Researcher: The target is a DUF6950 domain-containing protein from Alphaproteobacteria: MTLSKGPALAAWLDRAVDTPRAWGRHDCTLWPADWVVACGHDDPAVDWRGRYRTALGAARLAGRAGGLQALWQGGAEAAGLSTVARPRVGDVGLLPMATRWVGPRLSGLVGAICIGGGEWAVVTQDGLWLGRASPVQAWRTAWRTR

The starting antibody Fv, with heavy (HC) and light (LC) chains each numbered sequentially, is: VH: QVQLQESGPGLVKPSETLSLTCTVSGFSMKRGYGHWVRQAPGKGLEWLGVIANGKSPVYNTPFTSRLTISVDTSKNQFSLKLSSVTAADTAVYYCARMLFFGDAHWGQGTLVTVSS VL: EIVLTQSPDFQSVTPKEKVTITCRASQSIDYFLHWYQQKPDQSPKLLIKHATIKASGIPSRFSGSGSGTDFTLTINSLEAEDAATYYCQQNNFKHVTFGQGTKLEIK

A model of the two together, with the target as the first chain:
């Protein structure tokens, strides 16, 4: 069955709701990147996918890049994503959040997917976090099913 | 398979607190969401609220002053307390898990009667 | 707060006829509208998810349409077992709303 973007995002969220974080496969930075790819873009995570397997490894990699925002800005640009001031359902972004799952970081940021109404979804060790947040930066995802 | 089962007293006196527990299997309340829905005899479905571990519950507006929903991850349960009940609170109470793509799992429901 | 208004509240219908039930949302909910069937003494049963997608095991006579604010559940060629109450439901990831329900009876 070919889904439109809204139902596709809902199914995407359902696959993640009960899935605990696994650093380097399913985490707060890779999950939004995987969604960008599912939307039909090039992979924004080419510079960090496969390059860490632990929280410390992720933090070290982001630190070498100048922080998670710098890493994502470069990846999003390479994948052809445009920045947006007013996110909508299915866009991706970086949220200011507690860093207990990623260790100390320069900015305290996590990757997220916008689910509408100012609400965002983030992969955590306890599964999917949903809540209201204002992103530091966000990018528009297109929808292309083939 | 996901299963949900409501439990608690079937009779509550007016002005007291209605208290129910939902026992869950097939998913963990450490990572999942639990909903409460009720239905008065002959009436429609009424959503009461939702809880997930580590998060503040969200309540339906009319119930914000009387309703408490909580989770106990060690027992894989979530609970409902509704204070200051009246006959209007007589209903079948359902616990449920509702997914974003629209699928849902429901308990079988338990009748709670508010009577003197 | 999103309010869902169903129409009609009640309908008595002859078997084999087409039945249409509507649900109107007070503001756009895109495709996040679901339809449930409930028979006496049973838990609600999901029929249609995301406005147009039949749930697993649902007969082909059931279909859903619409988006935004106006939604329709259609039963083509009603059967006796379809006598039930039907609810639309919205879930916007934060708050859940049900319509007031539509009761179908068989003449």
């Amino acid at each position: 069955m070919t889904l439109s973007k809204g139902p596709a995002l809902a199914a995407w969220l359902d696959r993640a709701v009960d899935t605990p974080r696994a650093w380097g496969r399913h985490d707060c930075t890779l999950w939004p990147a995987d969604w960008v790819v599912a939307c039909g873009h090039d992979d924004p995570a080419v510079d960090w996918r496969g390059r860490y397997r632990t929280a410390l490894g992720a933090a070290r990699l982001a630190g070498r890049a100048g922080g998670l925002q710098a890493l994502w800005q470069g990846g999003a640009e390479a994948a052809g994503l445009s920045t947006v001031a007013r996110p909508r359902v299915g866009d991706v972004g970086l949220l200011p959040m507690a860093t207990r799952w990623v260790g100390p970081r320069l900015s305290g940021l996590v990757g997220a997917i916008c689910i509408g109404g100012g609400e965002w979804a983030v992969v955590t060790q306890d599964g999917l976090w949903l809540g209201r947040a204002s992103p530091v930066q966000a990018w528009r995802t297109a929808w292309r099913t083939r | 398979q996901v299963q949900l089962q409501e439990s608690g007293p079937g009779l509550v006196k007016p002005s007291e607190t209605l208290s129910l527990t939902c026992t869950v299997s097939g998913f963990s309340m450490k990572r999942g969401y639990g909903h409460w829905v009720r239905q008065a005899p002959g009436k429609g479905l009424e959503w009461l609220g939702v809880i997930a571990n580590g998060k503040s519950p969200v309540y339906n507006t009319p119930f914000t002053s009387r309703l408490t929903i909580s989770v106990d991850t060690s027992k894989n349960q979530f609970s409902l307390k509704l204070s200051s009940v009246t006959a209007a609170d007589t209903a079948v109470y359902y616990c449920a898990r509702m997914l974003f793509f629209g699928d849902a799992h429901w308990g079988q429901g338990t009748l709670v009667t508010v009577s003197s | 707060e999103i309010v869902l208004t169903q129409s009609p509240d009640f309908q008595s219908v002859t078997p084999k006829e087409k039945v249409t039930i509507t649900c109107r949302a007070s503001q756009s909910i895109d495709y996040f509208l679901h339809w449930y069937q409930q028979k006496p003494d049973q838990s609600p049963k999901l029929l249609i998810k995301h406005a147009t997608i039949k749930a697993s095991g649902i007969p082909s006579r059931f279909s859903g349409s619409g988006s935004g604010t106006d939604f329709t559940l259609t039963i083509n060629s009603l059967e006796a077992e379809d006598a039930a109450t039907y609810y639309c439901q919205q879930n916007n990831f934060k708050h859940v709303t049900f319509g007031q329900g539509t009761k179908l009876e068989i003449k």

Modeller: The structures here are computed rather than measured, so every effect on binding is a prediction.

Researcher: Does HC S56N make this a better or a worse binder?

Modeller: A better binder, by prediction, and it is carried forward. Neither serine nor asparagine at this CDR-H2 position touches the target steadily. LC K94 gains contact with target E119, but nothing at the substituted site explains the improvement.

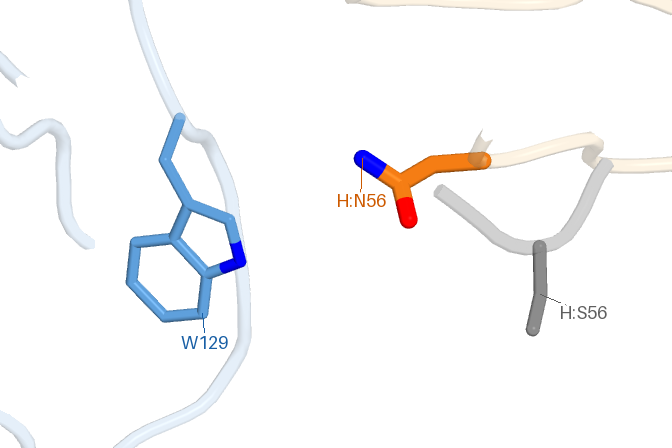
HC S56N near target W129, with the old binder laid onto the new pose, the old side chain gray, the new one orange and the target blue. Here and below, any dashes link polar atoms that lie close in one sampled model; some don't hold up in repeat predictions, and the text doesn't count them.

Researcher: Would adding HC F101S disrupt binding?

Modeller: No, it is predicted to enhance binding, and it joins the best design so far. The CDR-H3 phenylalanine lies against target L3, P7, A10 and A11. Serine gives that up, but keeps the backbone hydrogen bond to target D14 and adds one from its side chain. A hydroxyl paired with that carboxylate seems worth more here than the ring's packing.

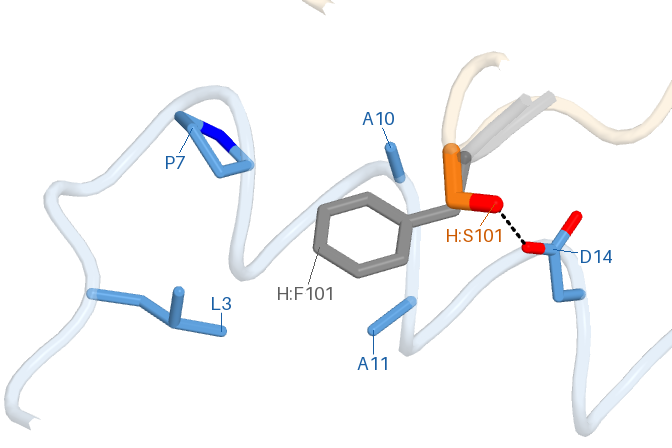
HC F101S with target L3, P7, A10, A11 and D14.

Researcher: Quick check on LC N92L: gain, loss, or wash?

Modeller: A predicted wash, so it is not kept. The CDR-L3 asparagine has no steady partner, and leucine only grazes target I115, probably burying too little surface to matter.

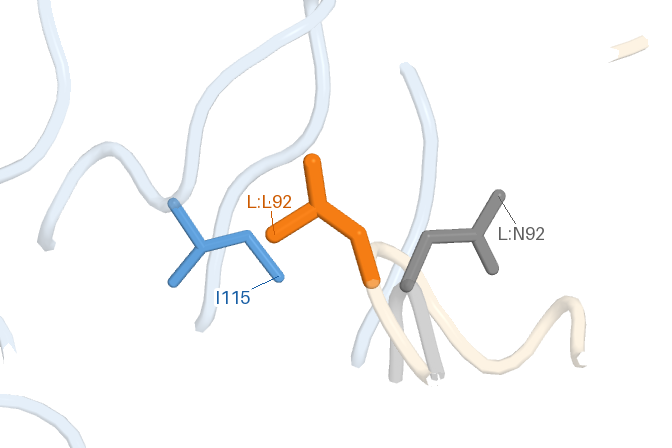
LC N92L with target I115.

Researcher: Is the binder better or worse with HC A52L?

Modeller: Neither; modelled binding stays comparable. In CDR-H2, leucine reaches target L130 where alanine makes no steady contact, while LC I53 loses target P7. The added hydrophobic contact brings no clear benefit in this round, and the best design so far is unchanged.

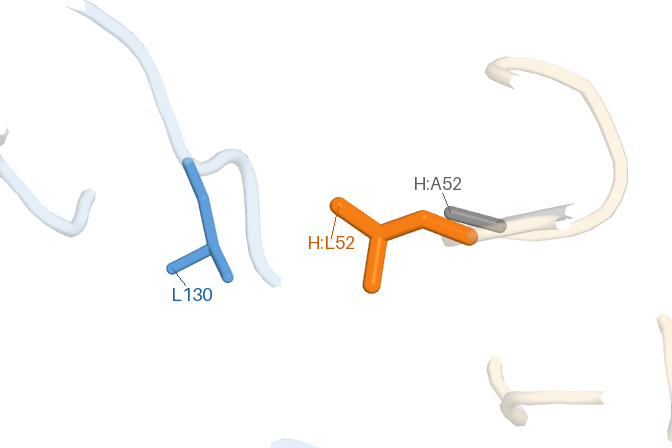
HC A52L with target L130.

Researcher: Would HC Y33H disrupt binding?

Modeller: No, predicted binding looks undisturbed, though the substitution is not adopted. The CDR-H1 tyrosine rests on target V17, whereas the smaller histidine just brushes target L130. That suggests the tyrosine's packing is dispensable.

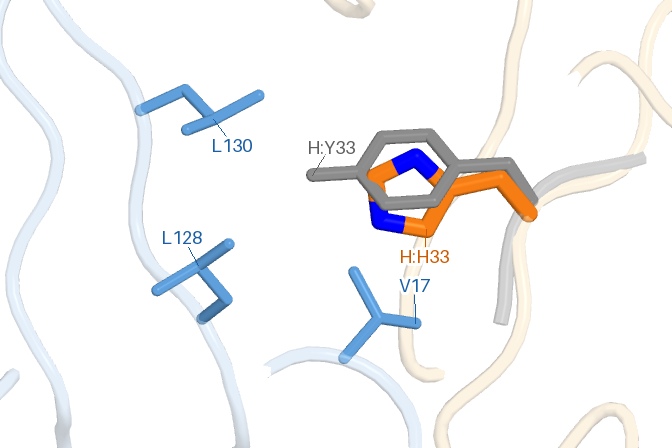
HC Y33H with target V17, L128 and L130.

Researcher: LC Y31F together with LC I53M: gain, loss, or wash?

Modeller: A wash in the predictions, and neither is kept. In CDR-L1, tyrosine touches target G6 and P7, and phenylalanine retains only G6. In CDR-L2, methionine sits on target P7 as isoleucine does. Both conservative substitutions leave this end of the target helix similarly covered.

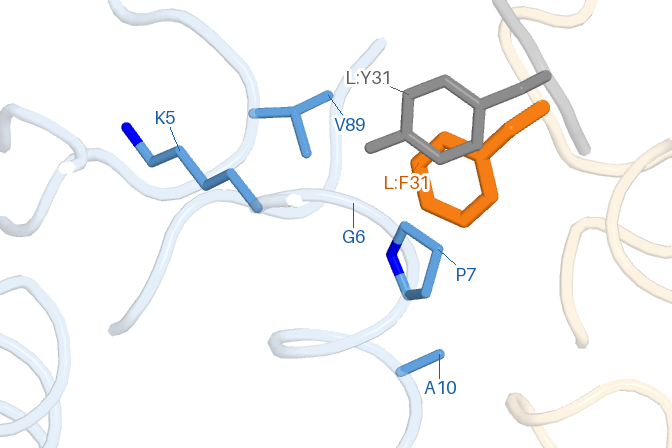
LC Y31F with target K5, G6, P7, A10 and V89.

Researcher: Do HC R31K, HC F100N and LC Y31F together make a better or a worse binder?

Modeller: A far worse one, as predicted, with no reliable placement on the target. In the best design so far, HC R31 touches target P20 and G127, while HC F100 in CDR-H3 nestles among target helix residues A10, L13, D14 and V17 and strand residues L128 and L130. Small, polar asparagine should suit that largely hydrophobic site poorly, although this round cannot isolate its effect. All three are dropped.

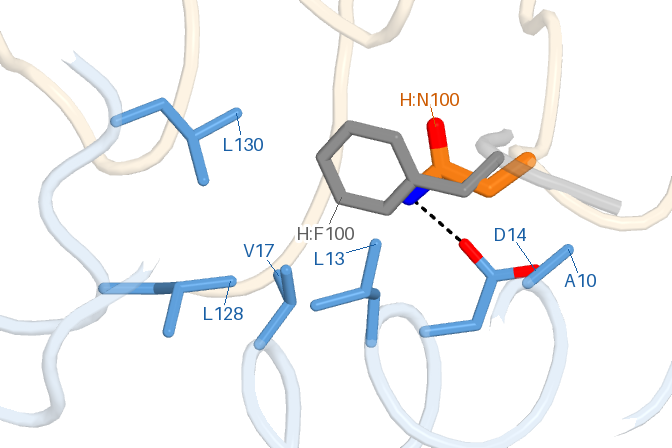
HC F100N with target A10, L13, D14, V17, L128 and L130.

Researcher: Would LC I53Y interfere with binding?

Modeller: No, computed binding is about the same, so isoleucine stays. Tyrosine preserves the contact with target P7 and extends to L3. This position appears to accept different bulky side chains without rewarding extra reach.

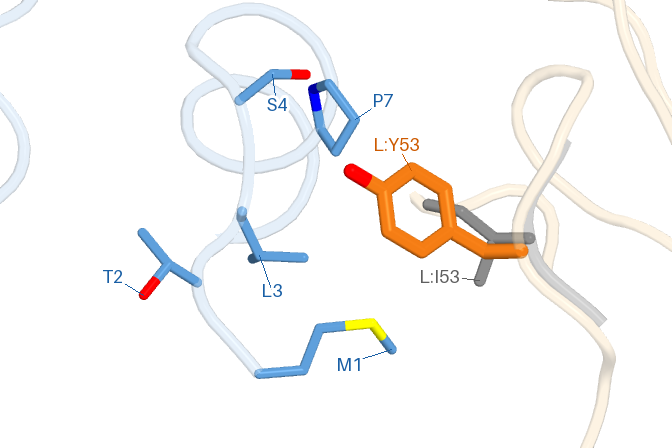
LC I53Y with target M1, T2, L3, S4 and P7.

Researcher: What about HC F100M: gain, loss, or wash?

Modeller: A predicted loss, and it is discarded. Methionine keeps target L13, L130 and the backbone hydrogen bond to D14, but no longer packs against A10, D14, V17 or L128. Being hydrophobic is apparently not enough, as a flexible chain covers less of this site than a broad ring.

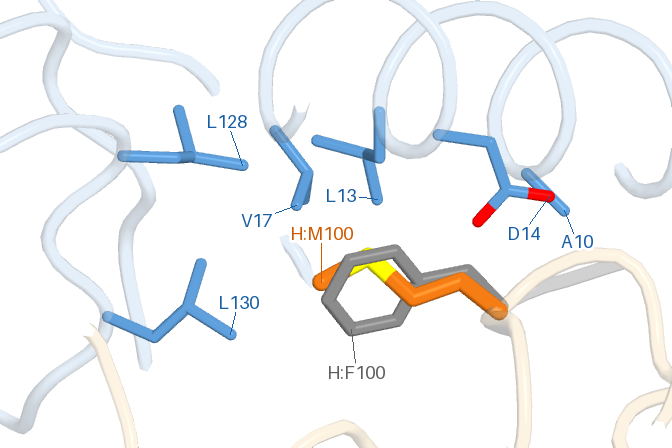
HC F100M with target A10, L13, D14, V17, L128 and L130.

Researcher: Does HC F100Y give a better or a worse binder?

Modeller: A worse binder, the predictions say, so phenylalanine stays. Tyrosine retains most of the ring's contacts but loses target L128. Its hydroxyl may crowd the site or be costly to bury among nonpolar side chains.

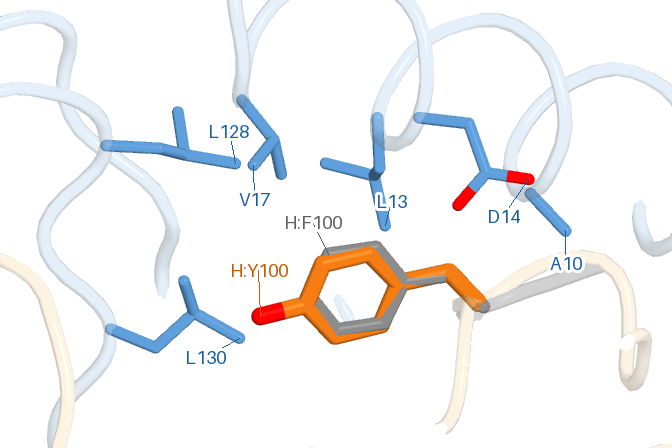
HC F100Y with target A10, L13, D14, V17, L128 and L130.

Researcher: Would HC R31S with LC F93Y and LC K94S disrupt binding?

Modeller: Yes, predicted binding weakens, and the set is rejected. HC S31 only skims the target, where arginine leans on P20 and G127. LC Y93 loses phenylalanine's contact with target I115 and hardly reaches L130. LC S94 meets target E119, whereas lysine grazes L130 and G131. The whole binder also shifts, so lost packing is a plausible cause, but no single substitution can be blamed.

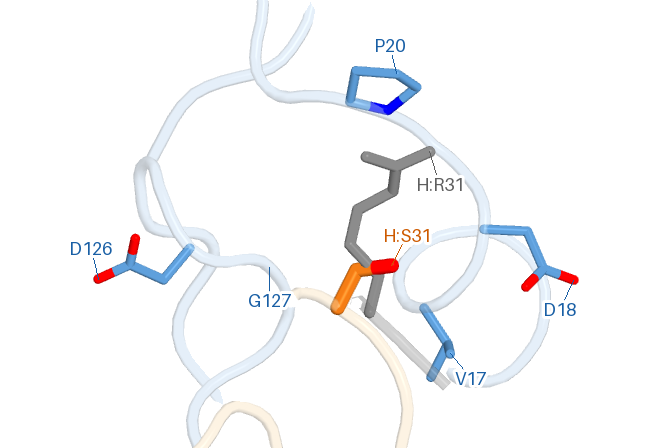
HC R31S with target V17, D18, P20, D126 and G127.

Researcher: Gain, loss, or wash for HC R31K, L99N and F100D together?

Modeller: A large predicted loss, and none is kept. No dependable pose emerges, so the new contacts are unknown. The substitutions remove the leucine lying against target D14 and put a carboxylate in place of the HC F100 ring. A negative charge in a hydrophobic site beside that target aspartate is a likely problem, though the other changes may contribute.

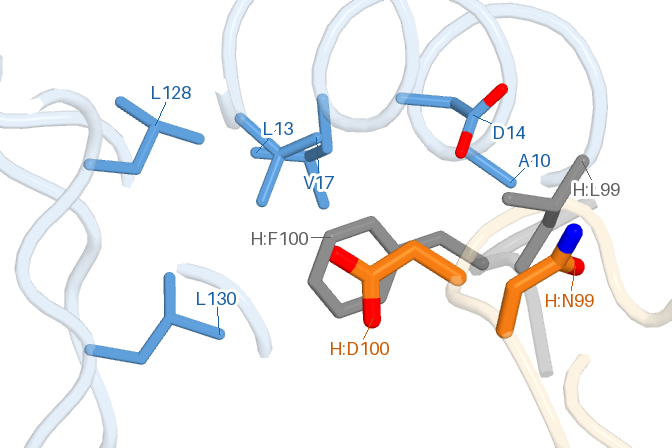
HC F100D and L99N with target A10, L13, D14, V17, L128 and L130.

Researcher: Does LC F93L leave the binder better or worse?

Modeller: Neither; it is expected to bind comparably, and phenylalanine is retained. Leucine trades contact with target I115 for L130, so one hydrophobic contact may simply stand in for another.

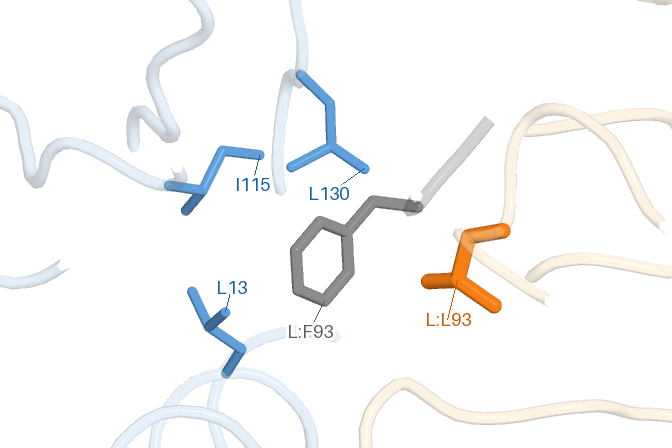
LC F93L with target L13, I115 and L130.

Researcher: Would HC K55E plus HC F100K disrupt binding?

Modeller: Yes, severely in the predictions, and both are dropped. The binder finds no convincing pose. HC K55 in CDR-H2 forms a salt bridge with target D126, which glutamate would tend to repel, and lysine at HC 100 would bring charge into the ring's hydrophobic site. Either or both could be responsible.

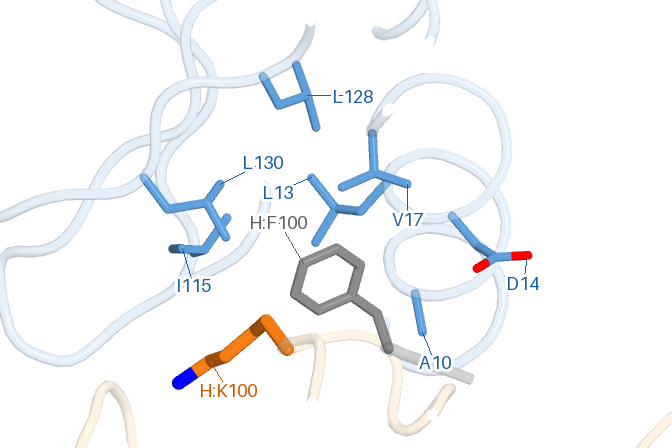
HC F100K with target A10, L13, D14, V17, I115, L128 and L130.

Researcher: Quick check on HC Y33P, A52L and L99R together: gain, loss, or wash?

Modeller: A predicted gain, and all three enter the best design so far. At HC 99, arginine keeps leucine's packing against target D14 and adds salt bridges to D14 and D18. HC L52, unlike alanine, covers target V17 and L130, while HC P33 only brushes the V17 that tyrosine rests on.

Matching the helix's negative charge is an attractive explanation, since HC A52L alone changes little. But proline might also make room for that leucine, so the credit belongs to the combination.

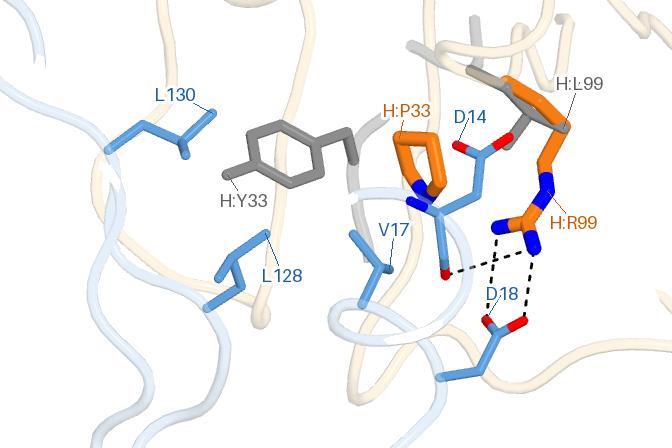
HC L99R and Y33P with target D14, V17, D18, L128 and L130.

Researcher: Do LC L33F and LC K94F make that design a better or a worse binder?

Modeller: A better binder, as modelled, and both are kept. LC 33 in CDR-L1 has no steady target contact before or after. At LC 94, lysine touches target L130 and forms a salt bridge with E119. Phenylalanine gives up the bridge and spreads across target I115, E119, L130, G131 and R132. Elsewhere, HC N56 gains contact with target W129 and a hydrogen bond to the L130 backbone, while HC R97 loses its bridge to target D18. Broad packing on the strands probably helps, though an indirect effect of LC L33F cannot be excluded.

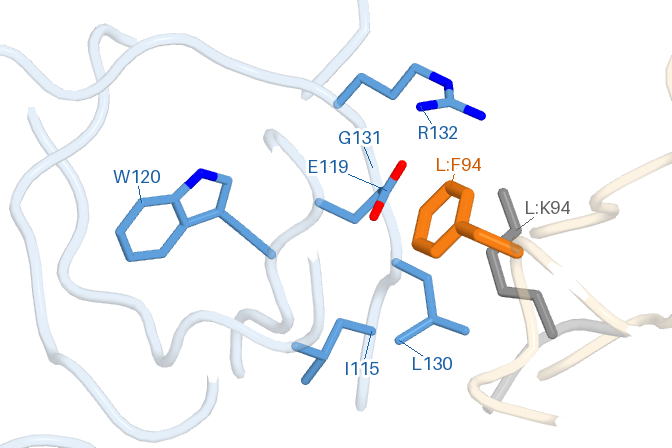
LC K94F with target I115, E119, W120, L130, G131 and R132.

Researcher: Which design is best overall?

Modeller: The one carrying HC Y33P, A52L, S56N, L99R and F101S with LC L33F and K94F. It is predicted to bind far better than the start, with a confidently modelled interface: VH: QVQLQESGPGLVKPSETLSLTCTVSGFSMKRGPGHWVRQAPGKGLEWLGVILNGKNPVYNTPFTSRLTISVDTSKNQFSLKLSSVTAADTAVYYCARMRFSGDAHWGQGTLVTVSS VL: EIVLTQSPDFQSVTPKEKVTITCRASQSIDYFFHWYQQKPDQSPKLLIKHATIKASGIPSRFSGSGSGTDFTLTINSLEAEDAATYYCQQNNFFHVTFGQGTKLEIK

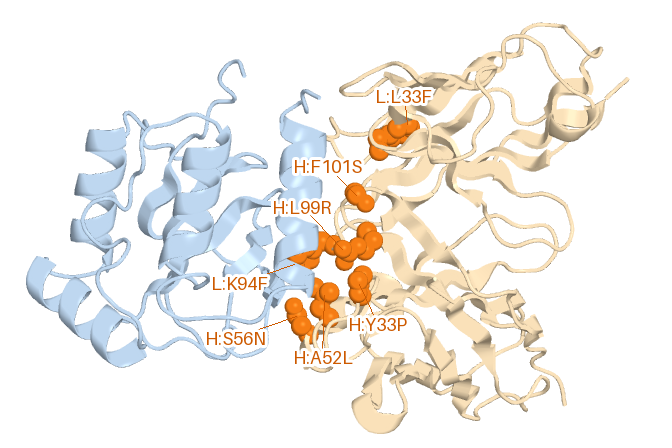
The final complex, with the target pale blue, the binder pale orange and side chains that differ from the start as orange spheres.

Researcher: What does this target want from a binder?

Modeller: The predictions favor phenylalanine at HC 100, between the target's helix and strand residue L130. Beside it, they favor polar partners for the helix's acids: serine at HC 101 for target D14 and, within the combination tried, arginine at HC 99 for D14 and D18.

On the target strands, the favored design places hydrophobic HC L52, LC F93 and LC F94 around L130, with HC N53 and N56 hydrogen bonding to the backbone. It also keeps HC K55 paired with target D126 and HC R31 against target P20.

Extra hydrophobic bulk at LC 53 or LC 92 earns no predicted benefit. Above all, the predictions argue against replacing HC F100: even methionine and tyrosine fall short, and every combination putting asparagine, aspartate or lysine there fares far worse.